# Mutating a nanobody against a SprT-like domain-containing protein

Target, a SprT-like domain-containing protein from Bacteroidales: MESRGTLTKSDLRRMHSEYNRMYFGGKLSMPEFGFICAKRPFGRYTRGRTTIISISAYRKGWSEGFLKDVLIHEMIHQYVYECMWGCRYSLIQHGLQFHYVRWLLKRRYGLRISGGPIF

Starting nanobody, numbered sequentially along its chain: QVQLVESGGGLVQAGGSLRLSCAVSGRTSSINAMGWFRQAPGKEREFVATIVWGAGLTLYADSVKGRFTISRDTAKNMVFLQMNSLKIEDTALYYCAVNTRRGDVILWEEKSYDYWGQGTQVTVSS

Computed backbone of the complex, before any changes:
Amino acid sequence: MESRGTLTKSDLRRMHSEYNRMYFGGKLSMPEFGFICAKRPFGRYTRGRTTIISISAYRKGWSEGFLKDVLIHEMIHQYVYECMWGCRYSLIQHGLQFHYVRWLLKRRYGLRISGGPIF
Amino acid sequence: QVQLVESGGGLVQAGGSLRLSCAVSGRTSSINAMGWFRQAPGKEREFVATIVWGAGLTLYADSVKGRFTISRDTAKNMVFLQMNSLKIEDTALYYCAVNTRRGDVILWEEKSYDYWGQGTQVTVSS
């Protein structure tokens, strides 16, 4: 996917499916994808009637690796909520469960996923 | 409080080109994204293309990617759809739509768009 400023629903679904299979054991549901009409945050995970992963529409200058970082960051939130028991009533978005998964991804796959709230 | 008027539709032979325009009036300071949807006879309305107003990010349906180009003029509050290499399957009523709501936007879903134009007919003949 090399087109700047051009993205399709299929592109996002393909990336999520690939990362889900590679890094999350295929355990994640396919979410809807939204867009944040602001430069920050870079991504957002929204749980509700429909699970939504959003990314900033201000993608100018984003590398493919940065987009991967943003998407996987939100997929860690998704994993905490969908797959880990203690997340049913989590008020701490970047708590111990989030950082444990982040640490596992680094340990197992060498991924250096950003852990800050703007991601 | 936003009104949308499309123009530029018409009859064109397959392989030809058309350019659609959509002018926005009213409370335009709240525009987040504008897009084009189309409805062929007997079919549900489908996503064609959208542009995020501030960022300029564009998204296209797979069926039109590479042939259609969405663009905007923020000074004139207009959005455009350049349609090249037209196919008979592109025959439809084309609607302009705008999102003015707060929150994240699922840009390819018509439910994300709160104001709609009346549509302009595009007919592609063999």

Every structure and outcome here was computed, and none was measured in a laboratory.

## G to A at position 54, D to E at 104, I to R at 106

Taken together, these mutations appeared to strongly disfavor predicted binding, and the starting design remained the incumbent. In CDR3, binder D104 had formed a salt bridge with target R44 and a hydrogen bond with target S54. Binder I106 had only grazed the target around I52, as had G54, in CDR2, at target Y58. The mutant could not be placed reliably, and no single mutation could be blamed.

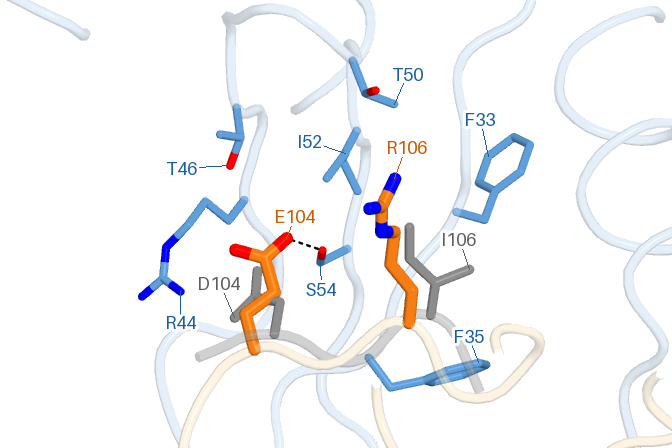
D to E at 104 and I to R at 106 near target R44, I52 and S54, with old side chains gray, new ones orange and target residues blue. These views use one predicted model apiece and draw its polar contacts as dashes; only those that persist from model to model count as bonds in the text.

## G to D at position 56

With this CDR2 mutation, predicted binding improved, and the mutant became the incumbent. The glycine had made no lasting contact, and the aspartate merely brushed target R4 and G5. Its neighbors changed more: binder L57 packed against target L7, T58 hydrogen-bonded to target T6, and Y60 paired backbones with target L7, although A55 lost target A57. Replacing a flexible glycine may have steadied the binder alongside the target's N-terminal strand.

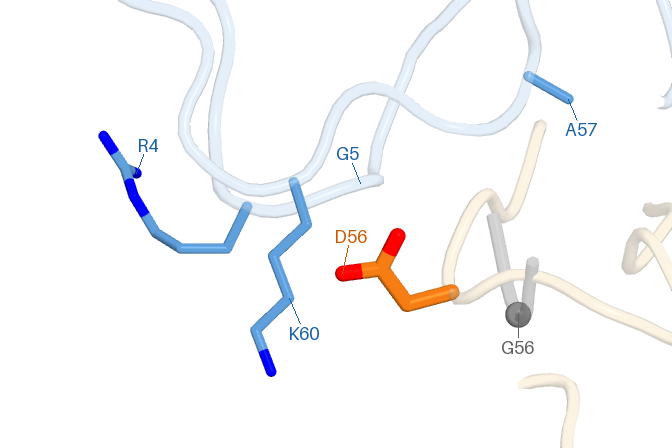
G to D at 56, with target R4, G5, A57 and K60.

## D to I at position 104, V to L at 105

This CDR3 mutant showed a loss of predicted affinity and was dropped. Binder I104 packed against target G34 and S54 but could form neither the salt bridge to target R44 nor the hydrogen bond to S54. Binder L105 kept the backbone pairing with target F35 and added contact with C37. The extra nonpolar packing probably failed to repay the lost polar bonds, though the two mutations were not separated.

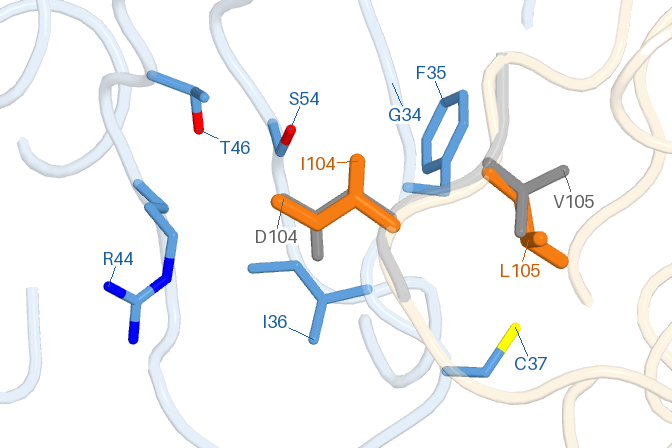
D to I at 104 and V to L at 105, with target F35, C37, R44 and S54.

## D to G at position 104

Predicted binding after this single mutation was much weaker, and the incumbent stood. Glycine removed the carboxylate that had engaged target R44 and S54, and no dependable complex emerged. The isoleucine mutant had still docked without those bonds, so lost packing or a looser CDR3 probably added to the damage.

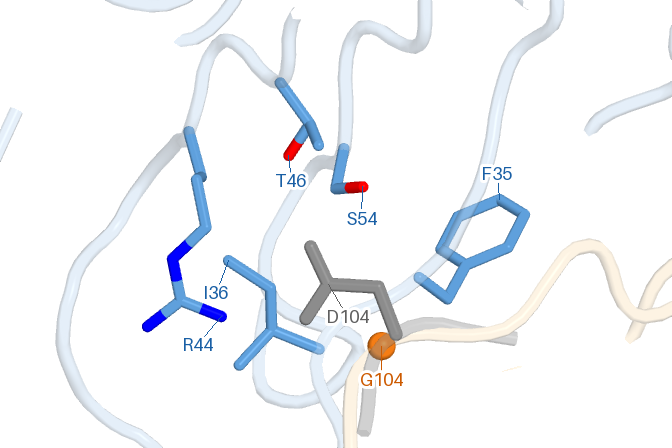
D to G at 104, with target R44, T46 and S54.

## L to F at position 59

Once this CDR2 mutation was introduced, the nanobody was predicted to bind far more weakly, and it was discarded. Binder L59 had rested against target L7 and F35, whereas the phenylalanine mutant found no convincing position. Both side chains are hydrophobic, so shape was the likely problem: a rigid ring may not fit where a branched chain did.

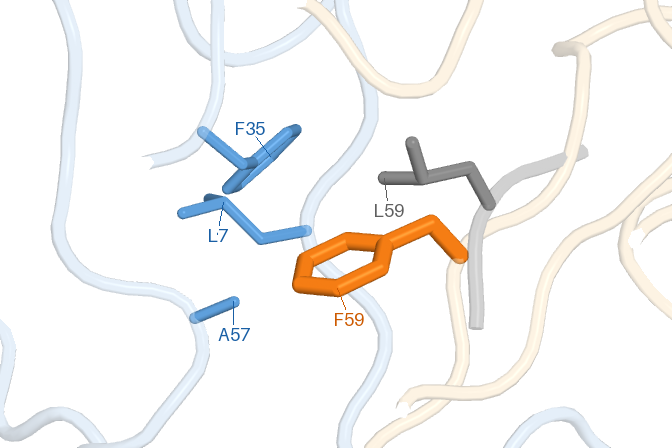
L to F at 59, with target L7, F35 and A57.

## I to Y at position 106

Taken on its own, this CDR3 mutation appeared to disfavor predicted binding severely, leaving the incumbent in place. Binder I106 had lain lightly over target E32, F33, G34 and I52. With tyrosine, the binding mode became uncertain. Light contact evidently did not mean spare room, and the larger ring may have crowded the target's strands.

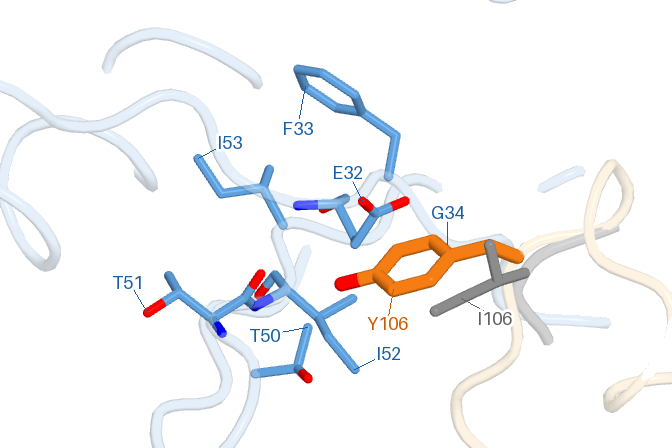
I to Y at 106, laid onto the earlier design's pose, with target E32, F33, G34 and I52.

## D to S at position 104, I to Y at 106, L to Y at 107

Relative to the incumbent, predicted binding deteriorated sharply, and this mutant was set aside without a reliable structure. Serine removed the charge facing target R44, and tyrosine replaced binder L107, which had leaned on target F35. Because Y106 alone had caused a large loss, little could be learned about its companions except that they did not rescue it.

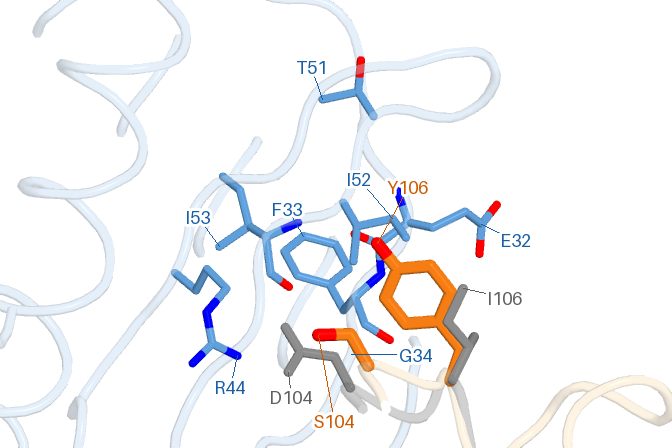
I to Y at 106 and D to S at 104, laid onto the earlier design's pose, with target F33, R44 and I52.

## V to F at position 52, T to S at 58

This CDR2 mutant gained predicted affinity and became the incumbent. Binder V52 had touched only target A57, while F52 also reached F35 and C37. Binder S58 kept the backbone pairing with target G5 and L7 but lost the threonine's additional hydrogen bonds to G5 and T6. In CDR3, W108 exchanged packing on target F33 for a hydrogen bond to its backbone, and L107 lost target F35. Fuller coverage of a hydrophobic patch by the ring was a plausible cause, although neither mutation was tested alone.

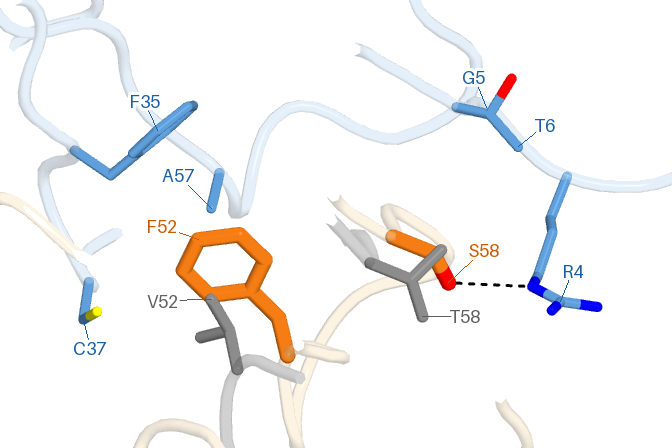
T to S at 58 and V to F at 52, with target G5, T6, F35, C37 and A57.

## N to Y at position 32, F to L at 52, D to G at 104

Predicted binding after these mutations was far weaker, and none was kept. Binder N32, in CDR1, had touched target C37, F52 had covered target F35, C37 and A57, and D104 had held target R44 and S54. The mutant yielded no trustworthy complex. Glycine at 104 had already been very damaging alone, so the other two mutations could not be judged.

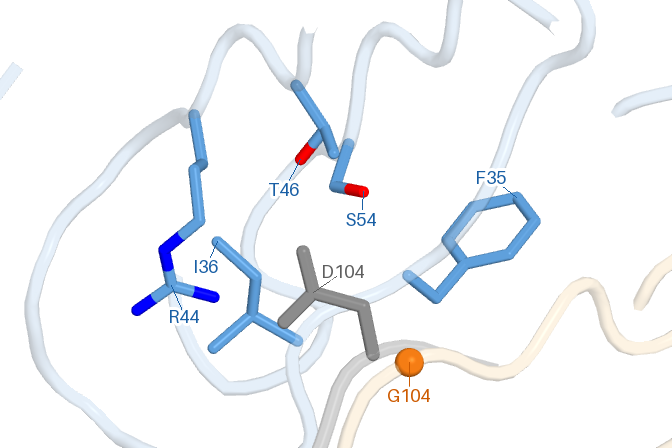
D to G at 104, laid onto the earlier design's pose, with target R44, T46 and S54.

## G to Q at position 54, S to R at 58, G to L at 103

Once these mutations were introduced, the nanobody became a much weaker predicted binder, and the incumbent was retained. Binder G54 and G103 had skimmed target Y58 and F35 respectively, while S58 had paired with the target's N-terminal strand. All three replacements added bulk, and the arginine may have brought positive charge near target R4. Without a credible pose, the cause remained unresolved.

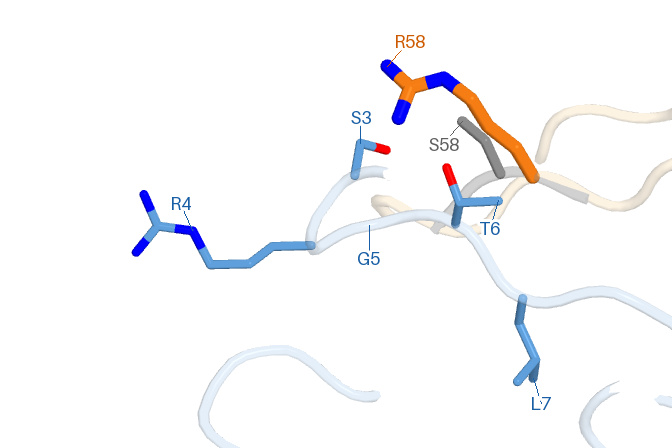
S to R at 58, with target R4, G5, T6 and L7.

## F to L at position 52, D to Q at 56, I to W at 106

Together, these mutations appeared to disfavor predicted binding heavily, and the mutant, which did not dock convincingly, was rejected. It lost the ring over target F35, C37 and A57 and the charge beside target G5. Binder I106, by then packed against target I52, gave way to a much larger side chain. Crowding would agree with the tyrosine result there, but the tryptophan's effect was not isolated.

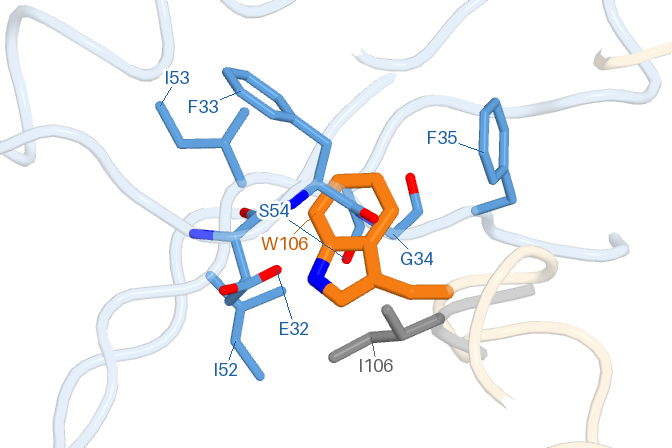
I to W at 106, laid onto the earlier design's pose, with target F33, G34 and I52.

## L to S at position 57, S to G at 58

Against the incumbent, predicted binding deteriorated, and both CDR2 mutations were dropped. Binder L57 had contacted target G5, L7, F35, A57 and W62, of which serine kept only G5 and W62. Binder G58 preserved the backbone pairing. Binder F52 and L59 picked up target W62, while W108 regained packing on target F33 but lost its hydrogen bond there and its contact with T8. The loss probably reflected a less well filled hydrophobic patch, perhaps compounded by glycine's flexibility.

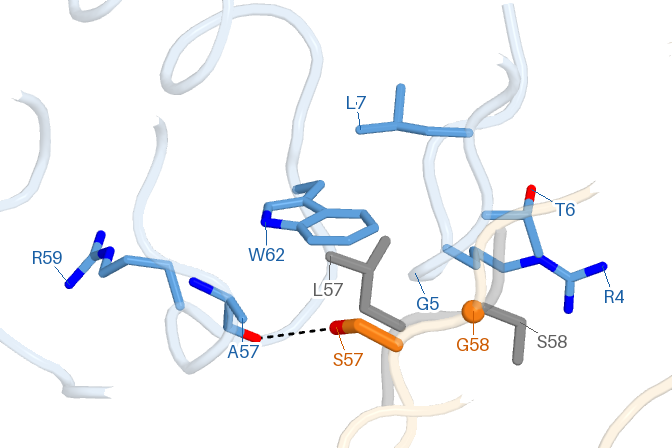
L to S at 57 and S to G at 58, with target G5, L7, A57 and W62.

## A to G at position 55, T to V at 100, G to K at 103

This mutant brought a gain in predicted affinity and replaced the incumbent. In CDR2, binder A55 had packed against target Y58, whereas G55 lightly touched R4, A57, Y58 and R59. In CDR3, position 100 made no persistent contact before or after. Binder K103, unlike the glycine, packed against target C37 and paired backbones with it.

Elsewhere, binder N32 and D56 gained hydrogen bonds to target Y58 and G61 respectively, and I51 met target R4. Binder D104 lost packing but kept its polar bonds. The loops seemed to have settled differently, with no one mutation clearly responsible.

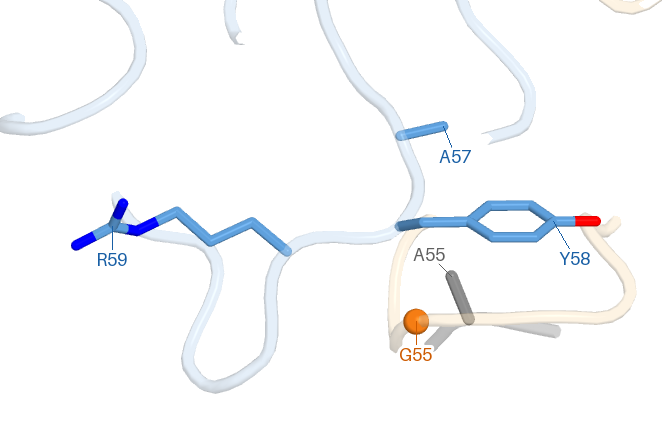
A to G at 55, with target A57, Y58 and R59.

## V to S at position 105

Predicted binding after this CDR3 mutation was about the same, so the incumbent kept its valine. Both residues paired with target F35 through the backbone, which probably explained the tolerance. Binder D104 regained packing on target R44 and S54, while K103 lost its contacts with target C37, suggesting that those contacts could be traded for others.

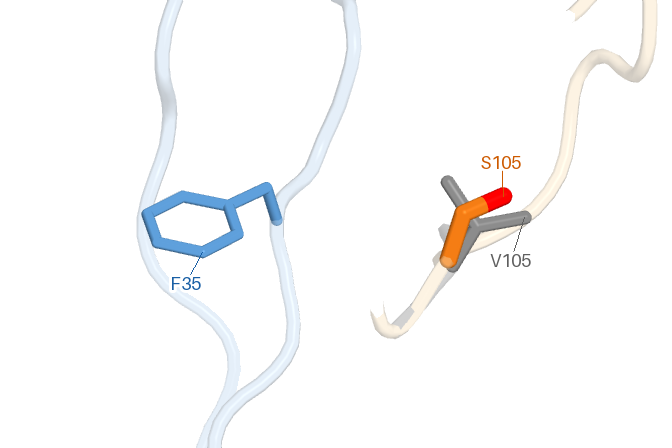
V to S at 105, with target F35.

## W to E at position 53, G to A at 55, S to T at 58

Once these CDR2 mutations were introduced, the nanobody became a weaker predicted binder, and they were not adopted. Binder position 53 only grazed target Y58 with either residue, and A55 resumed packing against it. Binder T58 recovered its extra hydrogen bonds to target G5 and T6 but lost the serine's bond to R4. Binder I51 and L57 also let go of target R4, and L57 of T6, although D104 regained packing on target R44. A looser hold on target R4 may have mattered, but so might the tryptophan's role in shaping the loop.

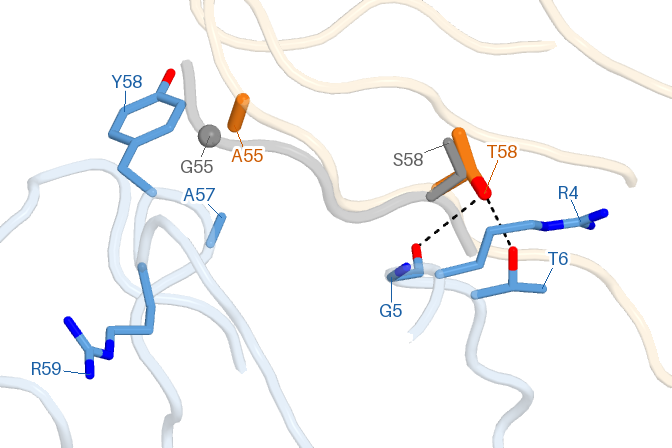
S to T at 58 and G to A at 55, with target R4, G5, T6 and Y58.

## What the target wants from a binder

The best design overall: QVQLVESGGGLVQAGGSLRLSCAVSGRTSSINAMGWFRQAPGKEREFVATIFWGGDLSLYADSVKGRFTISRDTAKNMVFLQMNSLKIEDTALYYCAVNVRRKDVILWEEKSYDYWGQGTQVTVSS

It carried F52, G55, D56, S58, V100 and K103, and was predicted to bind far better than the starting nanobody, with a confidently modelled interface.

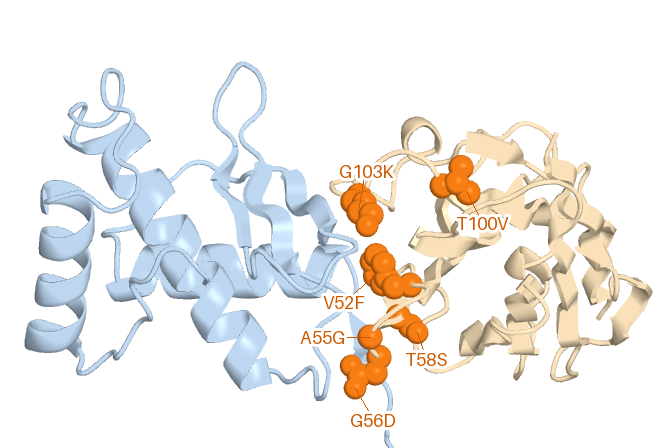
The whole final complex, with the target pale blue, the binder pale orange and side chains that differ from the start as orange spheres.

The predictions favored backbone pairing along two stretches of the target: binder positions 56, 58 and 60 with target G5 and L7, and binder 103 and 105 with target C37 and F35. Position 105 accepted valine or serine. Aspartate outperformed glycine at 56, while glycine at 55 and serine at 58 were favored only in combination with other mutations.

Hydrophobic side chains covered the patch around target L7, F35 and A57, where the favored set was binder F52, L57 and L59. Binder W108 lay against target K9, L12 and F35 but was never varied. At 104, the predictions favored aspartate, facing target R44 and S54, and at 106 isoleucine, against target I52.

The clearest things to avoid were phenylalanine at 59, glycine at 104 and tyrosine at 106, each of which caused a large predicted loss alone. Less certainly, the predictions also argued against shrinking binder L57 or placing other bulky residues at 106.